Fitting an antibody to a polar face of the ATP synthase epsilon chain

A surface rich in glutamine, serine and charged residues is already well served by water. A binder that covers it must replace the hydrogen bonds it displaces and make use of the little nonpolar surface available. Such a site, formed by strands and adjoining loops, was presented to an antibody Fv by the ATP synthase epsilon chain from Planctomycetota.

Target: MAQSKGIELVVVTPERQVLSQTVHSVVIPAHDGELGVLPGRASLMCELGIGQLRYSDAAGEHRLFIDGGFAQVHQNSVAVLTTRALSSGEITDDLIRGEESAESGAAARPAAQRQLAHRRVSVMRALRPTRR

Starting Fv: VH: QVQLVQSGAEVKKPGSSVKVSCKAFGGTISNLYLSWVRQAPGQGLEWMGRIIPLWGITNYAQKFQGRVTLIADKSTNTAYMELSSLRSEDTAVYYCAGVLLGRSWTGFDIWGQGTMVTVSS VL: DIQMTQSPSSLSASVGDRVTITCRASQGISDFLAWYQQKPEKAPKSLIYAADTLQSGVPSRFSGSGSGTDFTLTISSLQPEDFATYYCQQLSSVPRTFGGGTKVEIK

Here is the predicted structure of the unmutated complex.
Amino acid sequence: MAQSKGIELVVVTPERQVLSQTVHSVVIPAHDGELGVLPGRASLMCELGIGQLRYSDAAGEHRLFIDGGFAQVHQNSVAVLTTRALSSGEITDDLIRGEESAESGAAARPAAQRQLAHRRVSVMRALRPTRR
Amino acid sequence: QVQLVQSGAEVKKPGSSVKVSCKAFGGTISNLYLSWVRQAPGQGLEWMGRIIPLWGITNYAQKFQGRVTLIADKSTNTAYMELSSLRSEDTAVYYCAGVLLGRSWTGFDIWGQGTMVTVSS
Amino acid sequence: DIQMTQSPSSLSASVGDRVTITCRASQGISDFLAWYQQKPEKAPKSLIYAADTLQSGVPSRFSGSGSGTDFTLTISSLQPEDFATYYCQQLSSVPRTFGGGTKVEIK
Repeated sequence: MAQSKGIELVVVTPERQVLSQTVHSVVIPAHDGELGVLPGRASLMCELGIGQLRYSDAAGEHRLFIDGGFAQVHQNSVAVLTTRALSSGEITDDLIRGEESAESGAAARPAAQRQLAHRRVSVMRALRPTRR
Repeated sequence: QVQLVQSGAEVKKPGSSVKVSCKAFGGTISNLYLSWVRQAPGQGLEWMGRIIPLWGITNYAQKFQGRVTLIADKSTNTAYMELSSLRSEDTAVYYCAGVLLGRSWTGFDIWGQGTMVTVSS
Repeated sequence: DIQMTQSPSSLSASVGDRVTITCRASQGISDFLAWYQQKPEKAPKSLIYAADTLQSGVPSRFSGSGSGTDFTLTISSLQPEDFATYYCQQLSSVPRTFGGGTKVEIK
């Protein structure tokens, strides 16, 4: 195919299908860095980190908090399977405080689990709507 | 080159279920996005839902949520649409329609011949 | 859900006429729009995708235009075999909604 205009993006959690939409571009928060998906890319599967899923459509750029999982890219189709996918508006002060409590109150937790809780707070704060 | 062949016409009583098959030839259903579209007599086209057989992911129009189930059986290369709690207004021709992966934004260029389902008391 | 409003619902025209059918989306769909032709007792046939791109084998008298919310299908010189009902469909989001259809009748 010389040129492809759309990518089918599907985002799923155990509870629901969060998103099913044709988009122009996707950036996946892979475990070891961000991965851009452009039309015509080869098939791949990757483990997701805690980060932002970014995508663009006719209305502009959009972002979702992604809490690990995996993604499969195949022929202009992207499936994201994650435990949580949250928009900016779904990230509340109470949710962040809950994550902060888990981070600081985890004296018995392995260090890796504390790092993940810290990462969740960091990404959630970056996605909060700015006051202004 | 991919062809979709549907099961034959059905006459059903209200409250029962129908299961329409859609078998692919000349290609595997794992390479398609498959949608179901119905058309009541004298009416327009109505999108019911889609299955992505590669991943088993389904989407349903809200009107049919809870009554429609889409299934893909890769071993027989056949998709199914099951519609339950049938009513007289479900009388329609039911089409399966598809497009190759990577081209989902181009619409449906592969259509089955349609299956007439008549619901009458 | 994105509603697709198609007009007119029907029209009568003579062989050789220029026919224009419009389709409006309730919100922006980029150019993710397809046009279909359906003849009586037949499955729909894809004519145009991405608003303006002809499917293989479709005569050049058919053309499409538009982006965003407003789209047009044009038949530059109507032929007897063009007697059919025409549908638009948006492919931006699920559900993949169709327009209500335009029946083109030969005078």

Structures and binding effects alike were computed from modelled interfaces, not measured. Antibody residues are marked HC (heavy chain) or LC (light chain) and numbered sequentially along each chain; unmarked residues belong to the target. Each design was made from the best so far, the incumbent, and compared with it.

Design 1. The pair HC W55L and HC W105F was predicted to destabilize the complex severely. In CDR-H2, HC W55 had hydrogen-bonded to Q72 and lain against Q72, S77, V78 and A79. In CDR-H3, HC W105 had covered S4, K5 and G6. Both replacements were smaller and lacked the indole NH, but no reliable pose emerged and neither could be blamed alone. The starting Fv remained the incumbent.

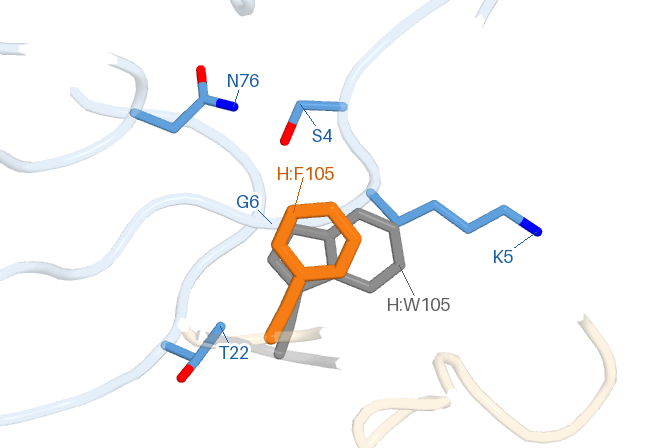
HC W105F near target S4, K5 and G6, with the old side chain in gray, the new one in orange and target residues in blue. In every panel, a dashed line is a polar contact in that particular model; only those that persist from model to model count as bonds in the text.

Design 2. With HC W55L and LC R96Q, the modelled interface was far worse than the incumbent's. LC R96, in CDR-L3, had formed a salt bridge with E8, which neutral glutamine could not reproduce, and the indole of HC W55 was again removed. The model found no convincing placement for this variant, and the pair was discarded.

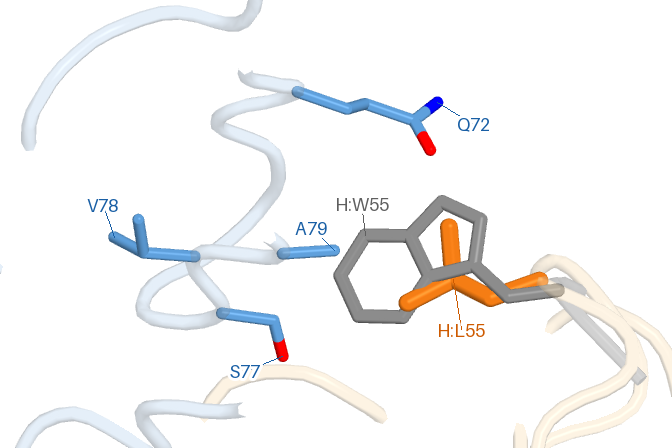
HC W55L with target Q72, S77, V78 and A79.

Design 3. Given LC S93Y, the antibody was predicted to bind more strongly. The serine in CDR-L3 had only grazed S20, whereas the tyrosine lay against Q21, and LC F32 gained contact with K5. Glutamine has methylene groups and a flat amide on which a ring can rest, so the gain probably came from burying more of this surface. The design became the incumbent.

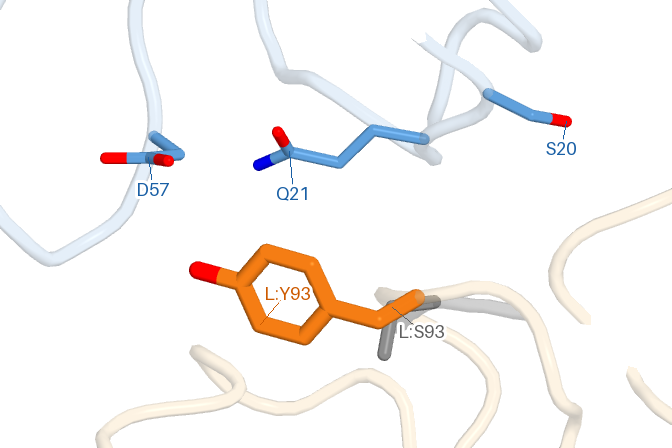
LC S93Y with target S20, Q21 and D57.

Design 4. For HC T28S with HC R50Y, predicted binding went up. HC position 28, in CDR-H1, made no lasting contact before or after. In CDR-H2, the arginine had formed a salt bridge with E8 and a hydrogen bond to S20; the tyrosine hydrogen-bonded to both Q17 and S20. HC L101 gained packing and a backbone hydrogen bond at S77, while HC Y33 lost its bond there. The contacts pointed to HC Y50, although the mutations were not separated. Giving up a salt bridge was perhaps affordable because LC R96 also served E8. Both mutations were carried forward.

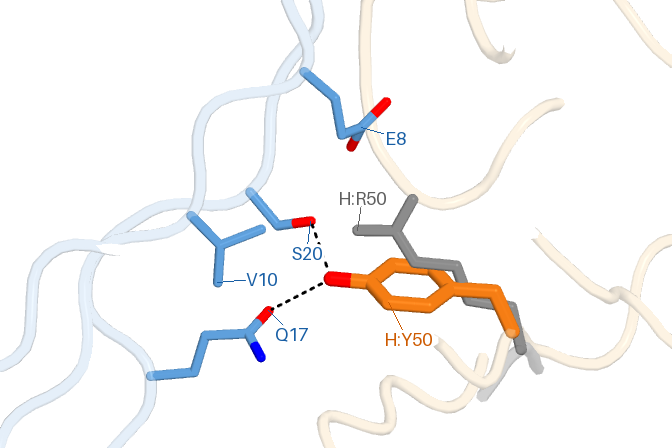
HC R50Y with target E8, V10, Q17 and S20.

Design 5. The predicted consequence of HC W55L alone was greatly weakened binding. In the incumbent, the tryptophan spanned Q72, H74, S77, V78 and A79 and hydrogen-bonded to Q72. Leucine kept only the packing against Q72, and HC L101 lost its backbone bond to S77. Hydrophobicity by itself seemed insufficient where the indole had offered both breadth and a hydrogen-bond donor. The tryptophan was retained.

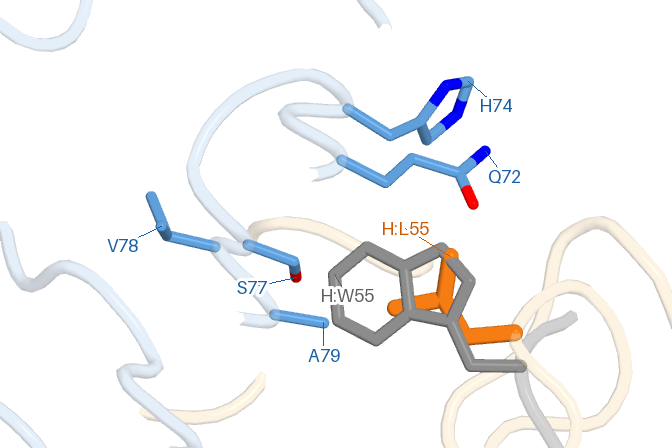
HC W55L with target Q72, H74, S77, V78 and A79.

Design 6. The prediction for LC F32D was, in short, much worse. This CDR-L1 phenylalanine had rested on G6, T22 and H24, and no dependable pose was found without it. Glycine leaves the backbone open to a flat ring, whereas a short carboxylate would cover little and be costly to strip of water, a likely reason for the loss. The incumbent stood.

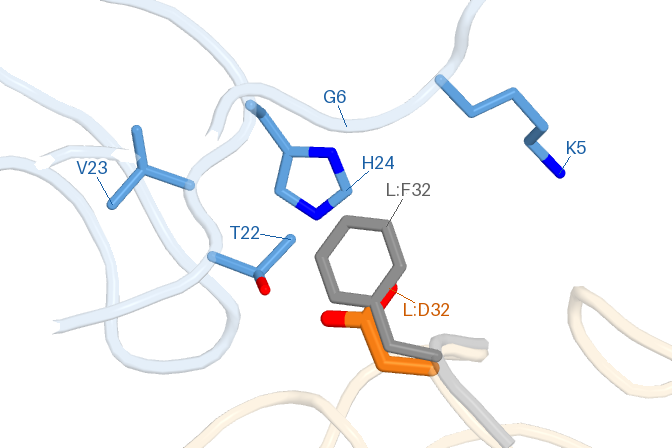
LC F32D, laid onto the earlier design's pose, with target K5, G6, T22 and H24.

Design 7. Together, HC N31D and HC L54F were predicted to stabilize the complex. In CDR-H1, the asparagine had made no steady contact, but aspartate, a good acceptor for an amide NH, hydrogen-bonded to Q75. In CDR-H2, the leucine had packed against H74 alone, while the broader phenylalanine also reached Q72. HC L101 lost its backbone bond to S77 but packed against Q75, and HC G102 gained a backbone-to-backbone bond with Q75. Either mutation could have contributed, and both entered the new incumbent.

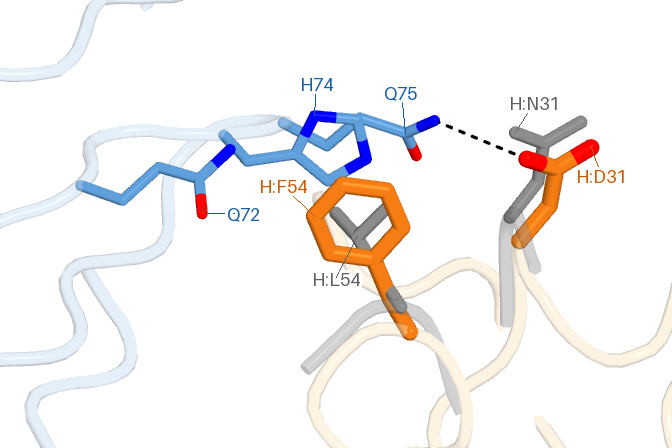
HC L54F and HC N31D with target Q72, H74 and Q75.

Design 8. HC Y50D gave a computed interface far poorer than the incumbent's. Tyrosine had hydrogen-bonded to Q17 and S20 and packed against S20; aspartate held no steady contact. HC T58 lost its backbone bond to Q17, HC N59 its packing on Q17, and HC L101 its packing on Q75. Aspartate was probably too short, and its charge may have been unwelcome near E8. The mutation was dropped.

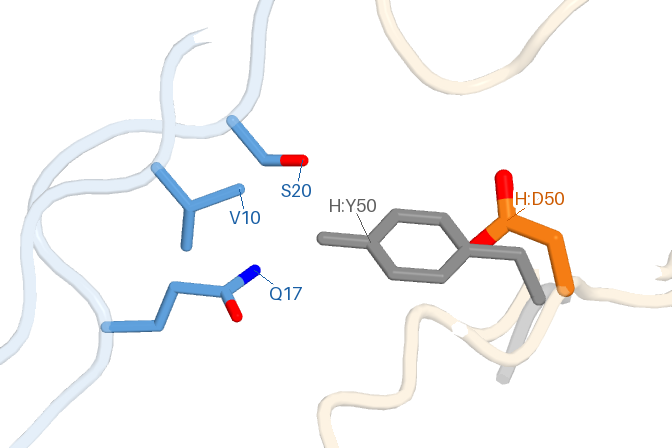
HC Y50D with target V10, Q17 and S20.

Design 9. Carrying HC W55V and LC A50F, the antibody was expected to bind far less strongly. Valine, like leucine before it, touched only Q72 and made no hydrogen bond. In CDR-L2, phenylalanine reached Q3 where alanine had brushed S4. HC L101 shifted from Q75 to H74, and LC F32 lost K5. Design 5 made the missing indole the likelier cause, leaving the worth of LC F50 unknown. Neither mutation was kept.

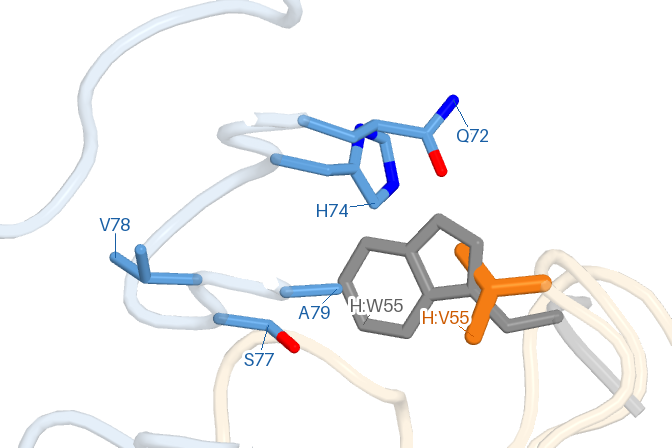
HC W55V with target Q72, H74, S77, V78 and A79.

Design 10. With the reversions HC F54L and LC Y93S, predicted binding went down. Leucine kept H74 but lost Q72, and serine only skimmed S20 and Q21. HC L101 gained H74 and a backbone bond to S77, but it and HC G102 lost their contacts with Q75, and HC Y50 no longer packed against S20. The result agreed with the benefit of LC Y93 in design 3 without establishing a separate one for HC F54. Both rings stayed.

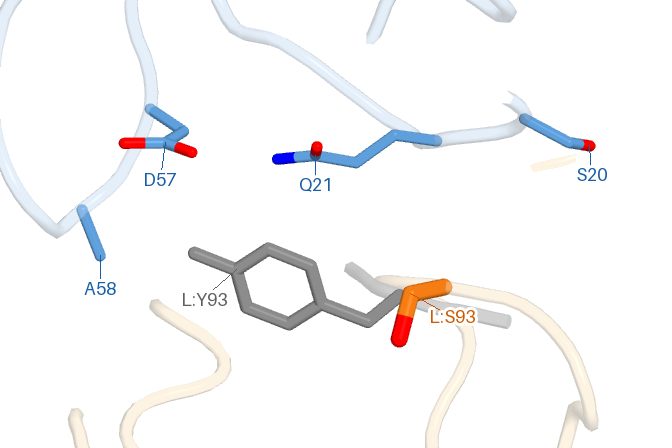
LC Y93S with target S20, Q21, D57 and A58.

Design 11. HC Y50H resulted in weaker predicted binding. Histidine made neither of the tyrosine's hydrogen bonds and scarcely reached S20. HC N59 gained a bond to S20, but it and HC T58 lost contacts with Q17, and HC Y33 lost its packing on E8. The penalty was milder than with aspartate, suggesting that a largely neutral ring was better tolerated but still lacked the reach of the phenol. The incumbent was unchanged.

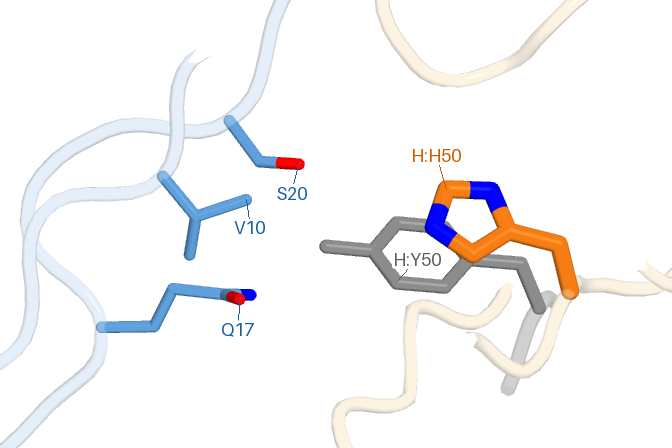
HC Y50H with target V10, Q17 and S20.

Design 12. The computed verdict on HC F54L with LC R96Q was much worse. Leucine again lost Q72, and the contacts of HC L101 and HC G102 with Q75 went too. Glutamine kept neither the arginine's salt bridge with E8 nor its hydrogen bond to T22. HC G102 and HC S104 gained contacts with E8, but neither supplied a positive charge. Since design 10 shared HC F54L and suffered less, the unpaired carboxylate probably explained much of the loss. The pair was rejected.

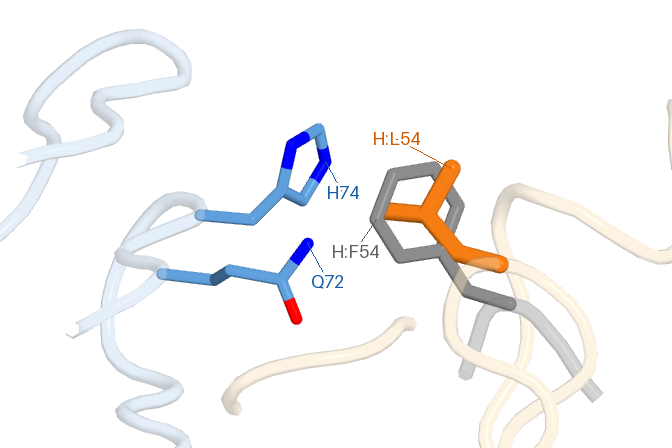
HC F54L with target Q72 and H74.

Design 13. LC S92L combined with LC R96N was predicted to destabilize the complex greatly, and no trustworthy pose was obtained. LC S92 had bonded to T22 backbone to backbone, which leucine could in principle also do, though its bulk might disturb CDR-L3. Asparagine, short and neutral, could not replace the salt bridge with E8. That loss was a plausible cause, though not an isolated one, and neither mutation was adopted.

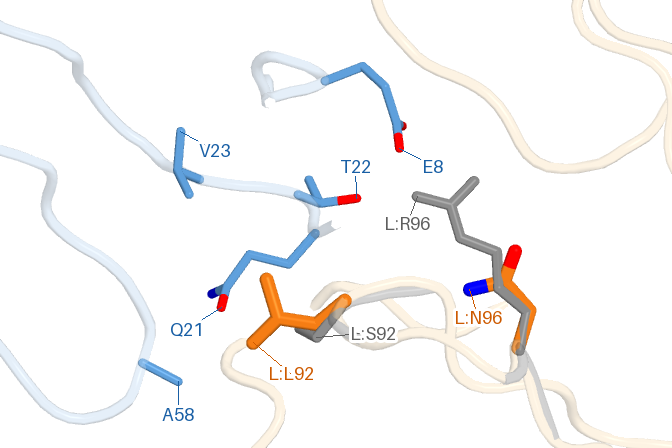
LC S92L and LC R96N, laid onto the earlier design's pose, with target E8, Q21 and T22.

Design 14. With HC L101Y and LC L91S, the predicted interface fell far below the incumbent's. In CDR-H3, leucine had packed against Q75 and S77; tyrosine packed against H74 and S77 and hydrogen-bonded to S77, while HC G102 lost its backbone bond to Q75. In CDR-L3, serine preserved the backbone bond that LC L91 had made to T22. These modest changes did not explain so large a loss, and both mutations were set aside.

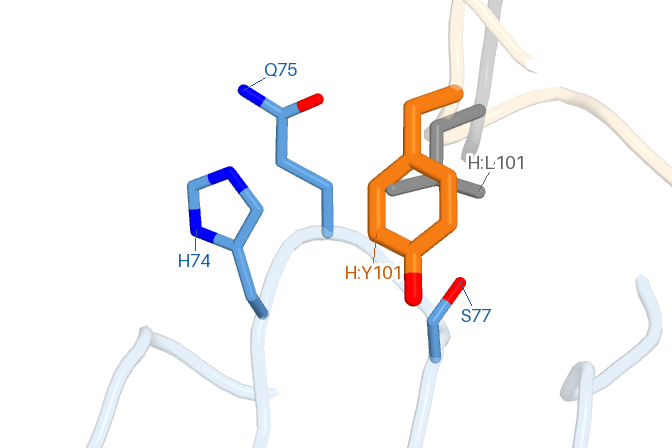
HC L101Y with target H74, Q75 and S77.

The best design overall was design 7, which carried HC T28S, N31D, R50Y and L54F together with LC S93Y. Its interface was modelled with confidence, and its predicted binding was far better than that of the starting Fv.

Final Fv: VH: QVQLVQSGAEVKKPGSSVKVSCKAFGGSISDLYLSWVRQAPGQGLEWMGYIIPFWGITNYAQKFQGRVTLIADKSTNTAYMELSSLRSEDTAVYYCAGVLLGRSWTGFDIWGQGTMVTVSS VL: DIQMTQSPSSLSASVGDRVTITCRASQGISDFLAWYQQKPEKAPKSLIYAADTLQSGVPSRFSGSGSGTDFTLTISSLQPEDFATYYCQQLSYVPRTFGGGTKVEIK

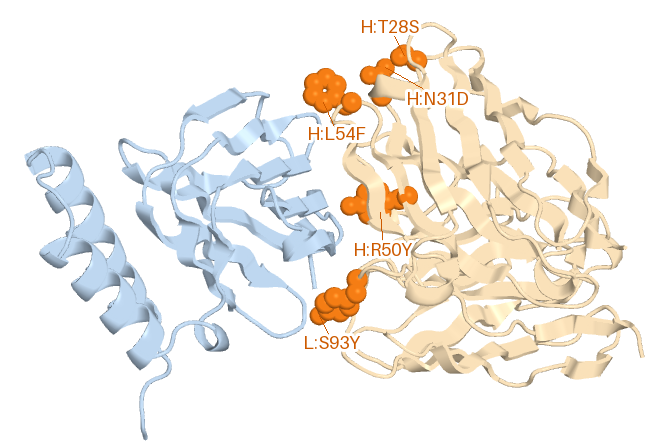
The whole final complex, with the target in pale blue, the antibody in pale orange and side chains that differ from the start as orange spheres.

The predictions favored aromatic side chains laid across this polar face, with hydrogen bonds at their edges. Single mutations supported tryptophan at HC 55 for the patch from Q72 to A79, tyrosine at HC 50 for Q17 and S20, phenylalanine at LC 32 over G6, T22 and H24, and tyrosine at LC 93 against Q21. Paired mutations pointed, less directly, to arginine at LC 96 as the partner for E8, and to an acceptor at HC 31 and a ring at HC 54 for Q75, Q72 and H74. The best model also retained HC W105 over S4 to G6, leucines at HC 101 and LC 91, and backbone bonds from CDR-H3 to Q75 and N76 and from CDR-L3 to T22. The changes to avoid, as predicted, were small aliphatic residues at HC 55, shorter side chains at HC 50, a carboxylate at LC 32, and leaving E8 without a positive partner.